Target, UPF0235 protein EYP89_03980 from an Omnitrophica bacterium (possibly one domain of it): MLMRMPKIIRVKVITRAKQNKVVEDKDFLKVYLNAPPQKGKANRRMIEILKEFFKLKKSQIEIIQGKFSSQKLIKINEID
Starting binder, a nanobody of 112 residues: EVQLVESGGGLVQAGGSLRLSCVASGITISEEIMAWYRQPPGNERDWVATIYEDLPIYADSVKGRFTVSRDNAKNTLYLQMNSLEPEDTATYYCWDHYRKIWGQGTLVTVSS

Residues in both chains were numbered sequentially along the sequences shown, so the nanobody numbers do not follow an antibody scheme. The structures here were modelled, and every change in binding was likewise a computed prediction; nothing was measured.

The site on the target combined strand residues (I8, R10, I64, Q65, Q71, K72 and L73) with loop residues (D27, F28, G66, S69 and S70). It therefore offered greasy patches beside polar and positively charged groups. In the starting model, the binder's CDR1 residue I33 packed against target I64 and L73. From CDR2, T50 hydrogen-bonded to Q65, Y52 lay against I8, L55 touched R10, and I57 reached across R10, F28, Q65, Q71, K72 and L73. The backbones of P56 and Y58 added hydrogen bonds, to R10 and to S69 and Q71 respectively. Framework residues took part too: Y37 hydrogen-bonded to Q65, W47 packed on Q65, G66 and S69, and D60 hydrogen-bonded to S69 and S70. In CDR3, H97 rested on I64.

Edits were tried one after another, each on the parent sequence, meaning the best design so far. A mutant predicted to bind better became the new parent; otherwise the parent stayed as it was.

The first mutant carried I57L, in CDR2. The effect of this swap on binding, judged against the parent sequence, was a predicted improvement. I57 had packed on target residues R10, F28, Q65, Q71, K72 and L73; L57 kept R10, Q71, K72 and L73 but lost F28 and Q65. Elsewhere, the binder's W47 gained a hydrogen bond to Q65. Leucine is as greasy as isoleucine but branches differently, which may have suited this patch better, though the contact list alone does not show why. L57 was carried forward.

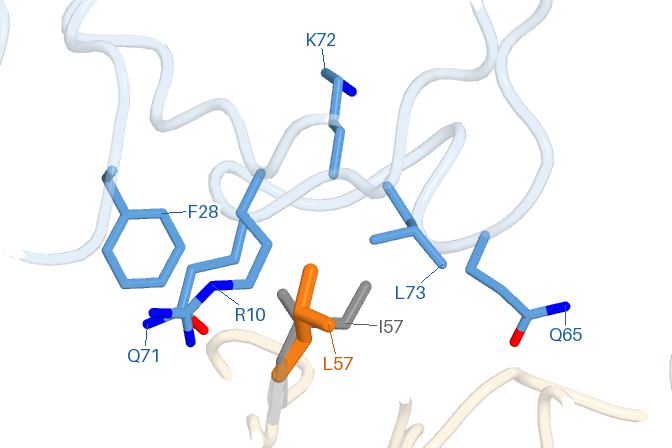
I57L beside target residues R10, F28, Q65, Q71, K72 and L73, with the old side chain in gray, the new one in orange and the target's residues in blue. Each close-up shows one of several predicted models, with close polar atoms joined by dashes; the text counts only contacts that most of the models share.

Next came I33V, in CDR1. The I33V mutant's predicted binding fell far below that of the parent sequence. In the parent, I33 packed on target L73. The model of the mutant was too uncertain to say where V33 would sit. Valine is greasy too, but one carbon smaller, so it may have filled the space near L73 less well. The parent kept I33.

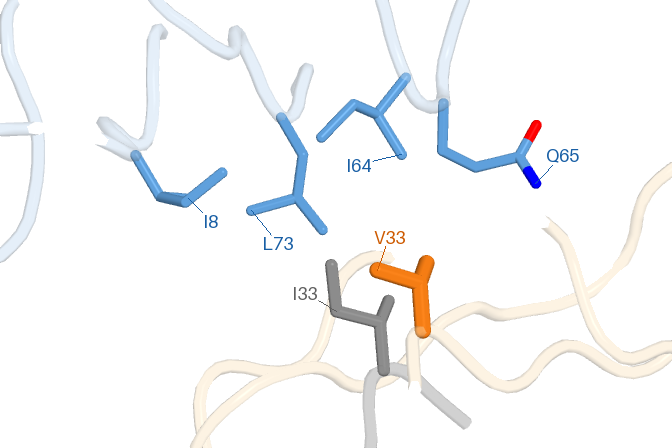
I33V beside target residues I8, I64, Q65 and L73.

The third mutant was T50Q, in CDR2. For it, the predicted strength of binding shrank greatly. T50 both packed on target Q65 and hydrogen-bonded to it. Glutamine can also hydrogen-bond, but it is considerably longer, and its bulk may not have fitted where threonine had been. No trustworthy placement of Q50 emerged, so this remains a guess. T50 stayed.

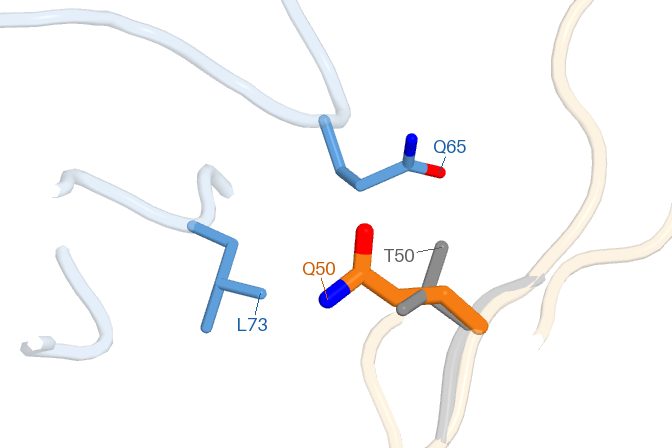
T50Q, laid onto the earlier design's pose, beside target residues Q65 and L73.

The same position was then tested with T50I. Owing to this swap, the complex was predicted to weaken severely. Isoleucine is closer to threonine in size but has no hydroxyl, so it could not have kept the side chain's hydrogen bond to target Q65. That loss is a plausible reason, although the mutant's pose was again unreliable. Neither added length nor added grease had replaced threonine, and the parent was unchanged.

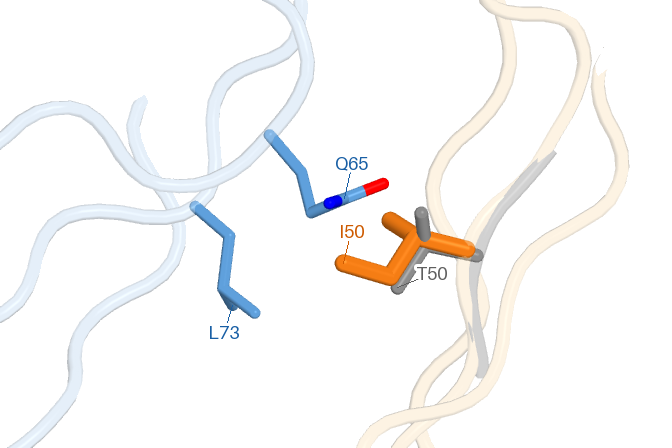
T50I, laid onto the earlier design's pose, beside target residues Q65 and L73.

The binder was next changed by I33L/H97E, one swap in CDR1 and one in CDR3. What followed for binding was a predicted enhancement. L33 packed on target L73 just as I33 had, and E97 still lay against I64, where H97 had been. Around them, binder E53 formed a salt bridge with R10, L55 reached D27 and L57 regained F28, while Y37 lost its hydrogen bond to Q65 and the backbone of P56 lost its own to R10. The new salt bridge may have helped, but the two swaps arrived together and neither can take the credit alone. Both were carried forward.

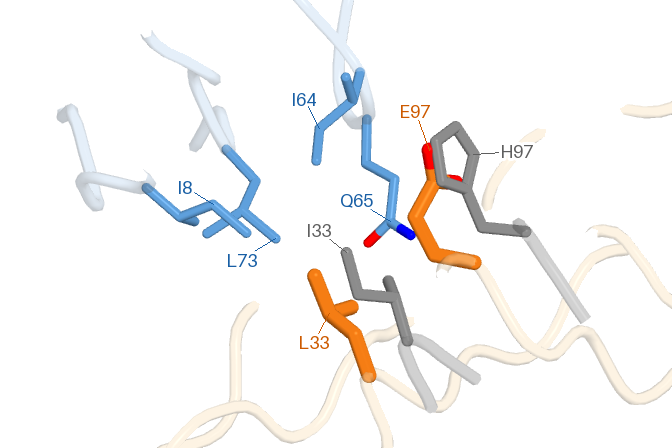
I33L/H97E beside target residues I8, I64, Q65 and L73.

Then L33T/L57I altered CDR1 and CDR2 together. Computed for this pair: far weaker binding to the target. L33 had packed on target L73, and L57 on R10, F28 and L73. Threonine is smaller and more polar than leucine, a likely poor match for a greasy neighbor. I57 was the starting residue, already predicted to be inferior to leucine there. The pair does not show how the damage was shared, and the model settled on no dependable pose. Both leucines stayed.

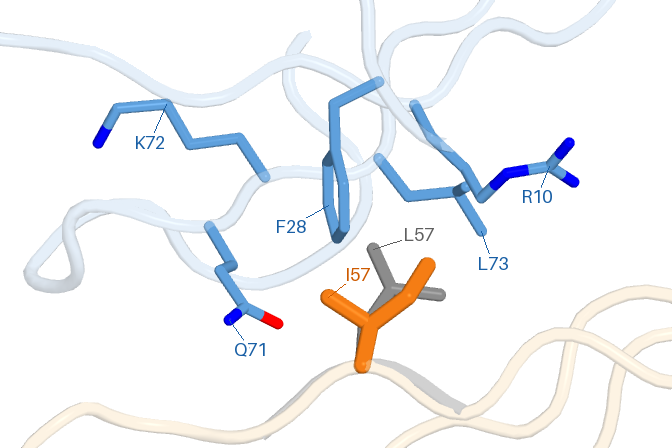
L57I, laid onto the earlier design's pose, beside target residues R10, F28, Q71, K72 and L73.

With L33F/A35Y, two larger aromatic side chains entered CDR1. The effect on binding, judged against the parent sequence, was a large predicted reduction. L33 packed on target L73, while A35 only grazed Q65. Both swaps added considerable bulk, and crowding is a reasonable suspicion, but no reliable pose was available to confirm it or to separate the two. The parent sequence was kept.

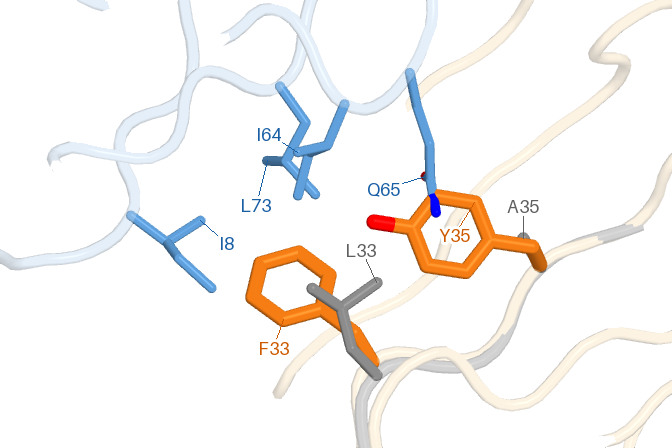
L33F/A35Y, laid onto the earlier design's pose, beside target residues I8, I64, Q65 and L73.

Y52F, in CDR2, removed a single hydroxyl. The mutant's binding to the target was predicted to outperform that of the parent sequence. Y52 had packed on target I8, R10 and L73, and F52 kept all three. The tyrosine had shown no hydrogen bond to the target, so the gain may reflect a greasier ring in a largely greasy setting. Binder E97 also picked up a hydrogen bond to Q65. F52 joined the parent sequence.

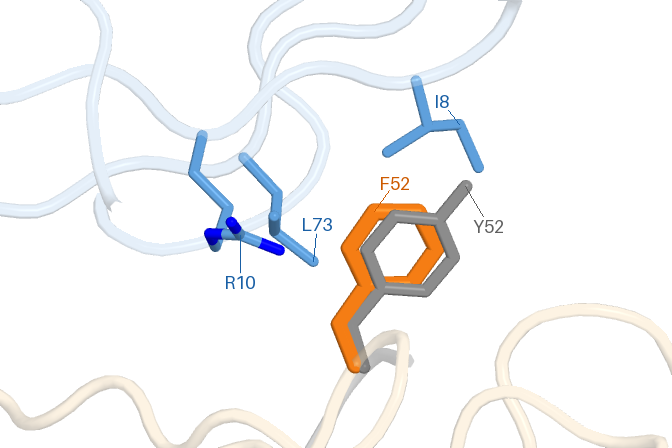
Y52F beside target residues I8, R10 and L73.

The next mutant, P56Y/Y58P, moved a proline within CDR2. For it, the predicted strength of binding shrank sharply. P56 had made only slight contact with target Q71, whereas the backbone of Y58 hydrogen-bonded to that same residue. Proline stiffens the chain and limits backbone hydrogen bonding, so placing it at 58 may have cost that link. With both positions changed and no credible pose, the cause stays open. P56 and Y58 were retained.

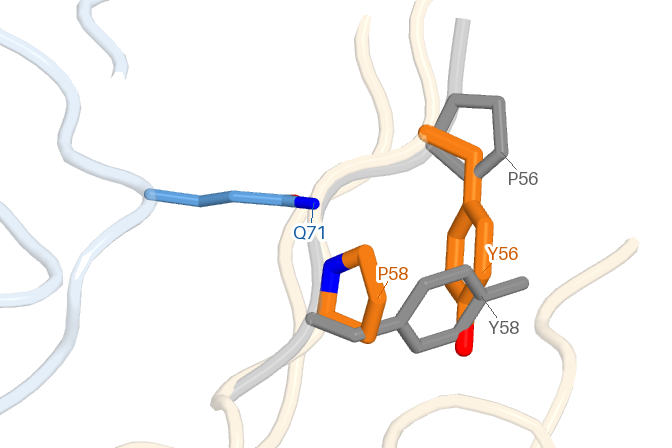
P56Y/Y58P, laid onto the earlier design's pose, beside target residue Q71.

T50N/L55E put two more polar side chains into CDR2. Owing to this pair, the complex was predicted to weaken greatly. T50 had packed on and hydrogen-bonded to target Q65; L55 had packed on R10 and D27. A glutamate at 55 could attract R10 but would be repelled by D27, which makes it a doubtful trade for leucine. Asparagine can hydrogen-bond, yet no dependable pose showed whether it did, and the two effects cannot be separated. The parent stood.

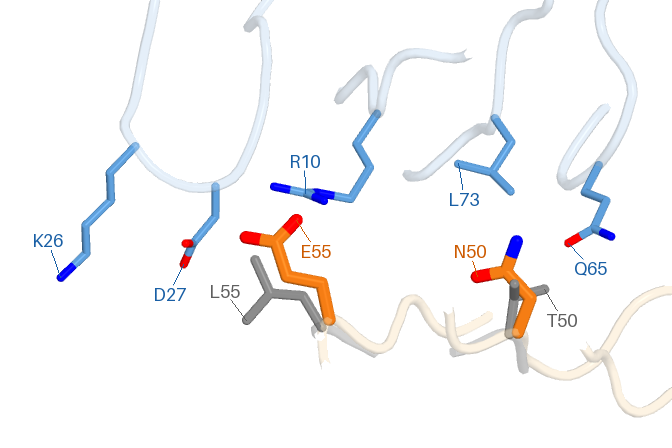
T50N/L55E, laid onto the earlier design's pose, beside target residues R10, K26, D27, Q65 and L73.

The binder was then changed by L33S/E97F, in CDR1 and CDR3. What followed for binding was a severe predicted impairment. S33 held no steady contact with the target, where L33 had packed on L73. F97 packed on I8, I64 and Q65, more residues than E97 had packed on, but the hydrogen bond from E97 to Q65 was gone, and binder W47 no longer touched S69. Small, polar serine probably could not replace leucine's greasy contact. Whether F97 helped or hurt is hidden by the pairing. Neither swap was kept.

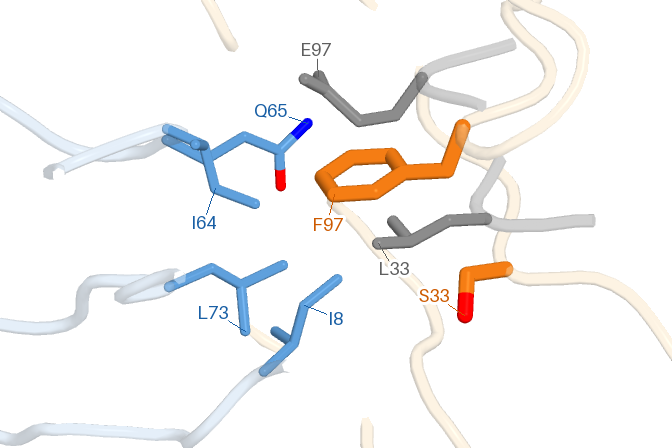
L33S/E97F beside target residues I8, I64, Q65 and L73.

F52S returned to the CDR2 position that had recently gained phenylalanine. Computed for this swap: far weaker binding to the target. F52 packed on target I8, R10 and L73. Serine is small and polar and has no ring, so it probably could not cover that surface. The model gave no clear view of S52 in place. F52 remained.

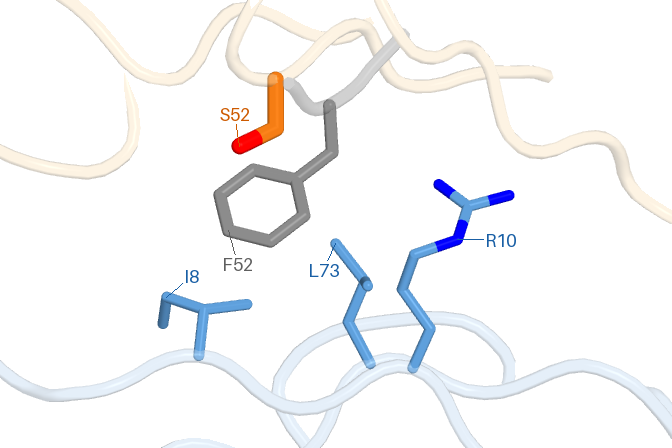
F52S beside target residues I8, R10 and L73.

L33P tested proline in CDR1, this time as a single swap. Its effect on binding, judged against the parent sequence, was a predicted reduction, plain but not extreme. Where L33 had packed on target L73, P33 made only faint contact with I8 and L73. Binder F52 also lost R10 and L73, although L57 gained Q71. Proline is smaller than leucine and more rigid, which may explain the thinner contact. L33 stayed.

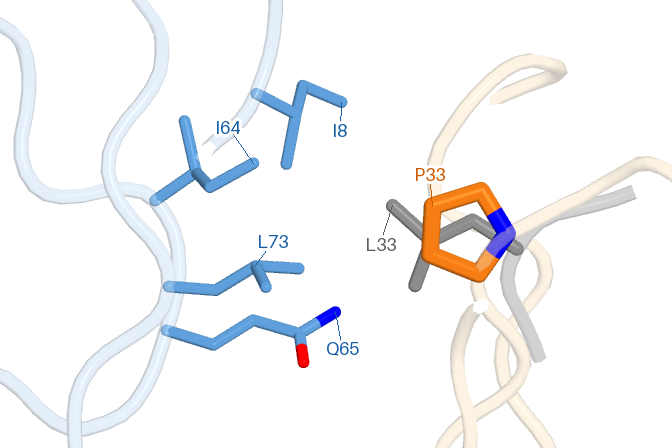
L33P beside target residues I8, I64, Q65 and L73.

L33P/L55F combined that proline with a larger aromatic residue in CDR2. The mutant's binding was predicted to underperform that of the parent sequence, again by a plain margin. P33 was as loosely placed near target I8 and L73 as before. F55 kept L55's packing on R10 and D27 and added F28, as its larger ring might allow, while binder F52 lost R10. The extra contact did not bring the pair up to the parent's level. L55F was never tried alone, so its own effect is unknown. The parent was unchanged.

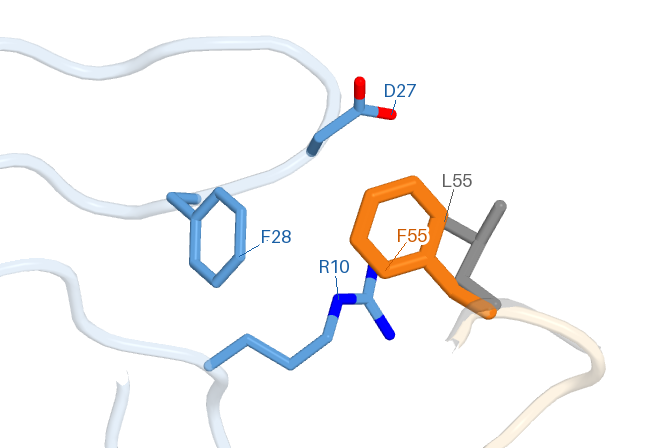
L55F beside target residues R10, D27 and F28.

L55P/L57A replaced two CDR2 leucines. For this mutant, the predicted strength of binding shrank drastically. L55 had packed on target R10 and D27, and L57 on R10, F28 and L73. Both replacements are smaller, and alanine especially offers little surface, so lost packing is the likely explanation. No pose was firm enough to test it, or to divide the loss between the two. Both leucines were kept.

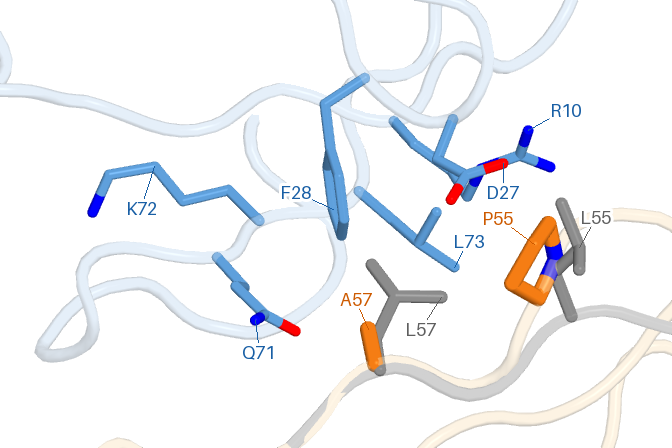
L55P/L57A, laid onto the earlier design's pose, beside target residues R10, D27, F28, Q71, K72 and L73.

Y98F, in CDR3, removed one hydroxyl, as Y52F had done in CDR2. Owing to this swap, the complex was predicted to weaken greatly. Y98 had only brushed target I8, and F98 held no steady contact at all. The wider losses were at other binder residues: F52 let go of R10 and L73, and E97 lost its hydrogen bond to Q65. The hydroxyl may have mattered indirectly, but the contacts do not show how. Y98 stayed.

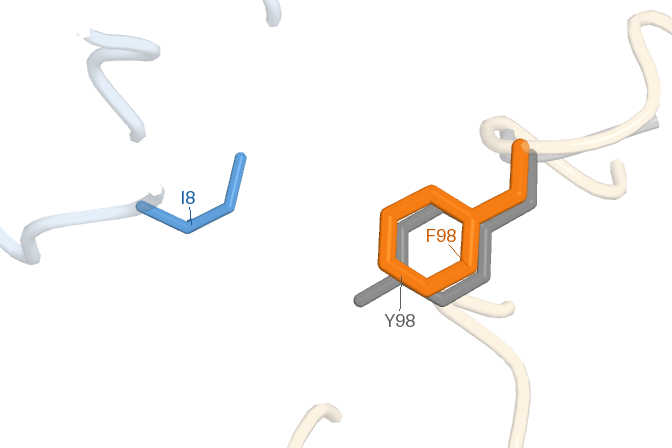
Y98F beside target residue I8.

The binder was next changed by F52Y/L57Q, both in CDR2. What followed for binding was a large predicted impairment. F52 had packed on target I8, R10 and L73, and L57 on R10, F28 and L73. Tyrosine at 52 had belonged to an earlier parent and was predicted to be only plainly inferior to phenylalanine. That casts suspicion on L57Q, which put a polar side chain where a greasy one had packed, but the pair does not prove it, and the pose was unreliable. The parent was retained.

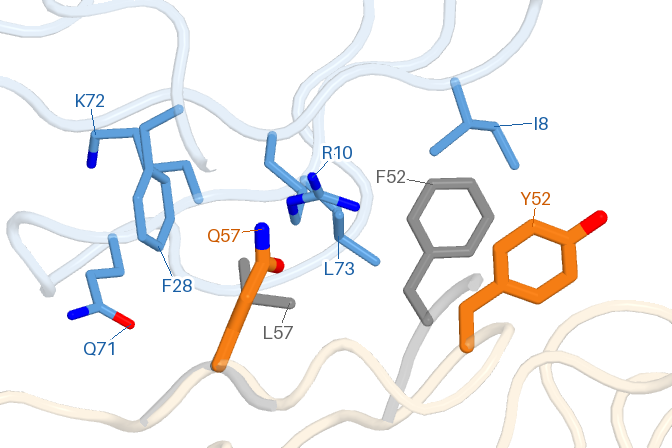
F52Y/L57Q, laid onto the earlier design's pose, beside target residues I8, R10, F28, Q71, K72 and L73.

F52I then kept position 52 greasy but took away its ring. Computed for this swap: far weaker binding to the target. F52's packing on target I8, R10 and L73 had no reliable counterpart in the mutant's model. Isoleucine is greasy but smaller and not aromatic, so grease alone was apparently not enough; the broad, flat ring seems to have mattered. F52 stayed.

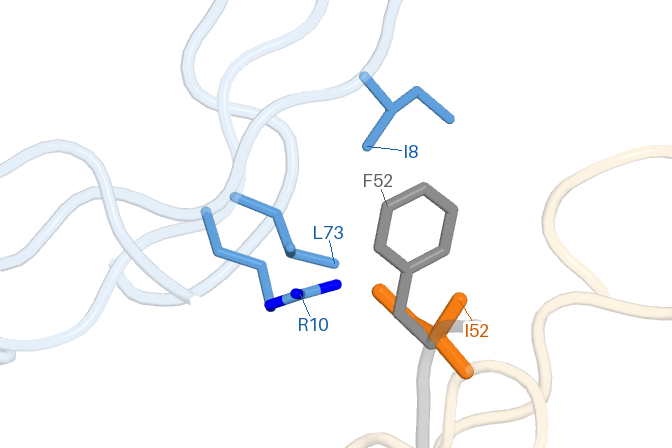
F52I beside target residues I8, R10 and L73.

The last mutant was W95F, in CDR3. Its effect on binding, judged against the parent sequence, was a predicted reduction of plain size. W95 had made only marginal contact with target Q65, and F95 made none that lasted. Phenylalanine is aromatic but smaller, so it may simply have reached less far. So slight a contact does not fully explain the result. W95 was kept.

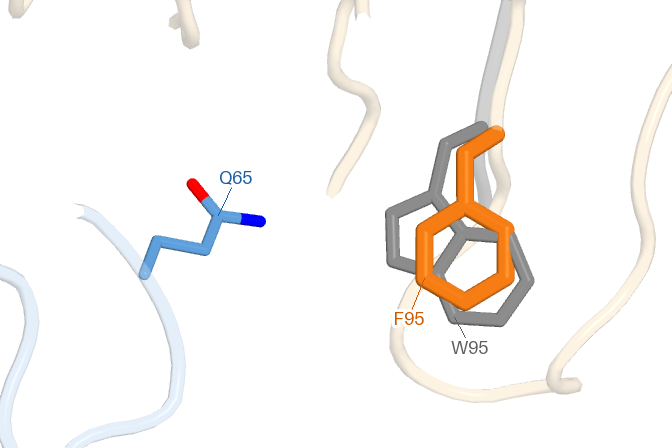
W95F beside target residue Q65.

The overall best was therefore the parent that emerged from Y52F. It carried I33L, Y52F, I57L and H97E, and was predicted to bind far better than the starting design.

Final binder: EVQLVESGGGLVQAGGSLRLSCVASGITISEELMAWYRQPPGNERDWVATIFEDLPLYADSVKGRFTVSRDNAKNTLYLQMNSLEPEDTATYYCWDEYRKIWGQGTLVTVSS

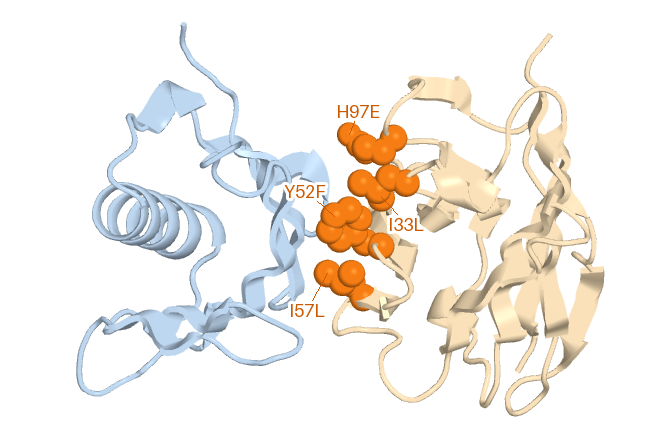
The whole final complex, with the target in pale blue, the binder in pale orange and the side chains that differ from the start as orange spheres.

What did this target want from a binder? The predictions favored a greasy core in CDR2, framed by polar contacts. Position 52 called for an aromatic ring against target I8, R10 and L73: phenylalanine was preferred to tyrosine, and serine and isoleucine each failed badly alone. Position 57 favored leucine over isoleucine against R10, F28 and L73. Alanine and glutamine also fared badly there, though only in pairs.

At position 33, the predictions favored a full-sized greasy side chain facing L73. Leucine was in the best design, but it arrived together with H97E, so its advantage over isoleucine is unproven. Valine and proline were each worse alone; threonine, serine and phenylalanine appeared only in losing pairs.

Position 50 favored threonine, small and able to hydrogen-bond to Q65. Glutamine and isoleucine both failed there alone, and asparagine failed alongside L55E. Leucine at 55 packed on R10 and D27, and no pair that replaced it did better, but none of those swaps was isolated. The same caution applies to P56 and Y58, which were only changed together.

In CDR3, E97 packed on I64 and hydrogen-bonded to Q65 in the final model, although its separate contribution is unknown. Y98 and W95 were best left alone, even though their direct contacts were slight. Binder W47, E53 and D60 were never varied; in the final model they supplied packing and a hydrogen bond at Q65, a salt bridge to R10, and hydrogen bonds to S69 and S70, which makes them sensible residues to preserve.

The predictions thus advised against shrinking the greasy residues at 33, 52 and 57, against making them polar, and against trading threonine 50 for something longer or purely greasy. They also showed that added contacts do not guarantee better predicted binding, and that a residue with little direct contact can still matter.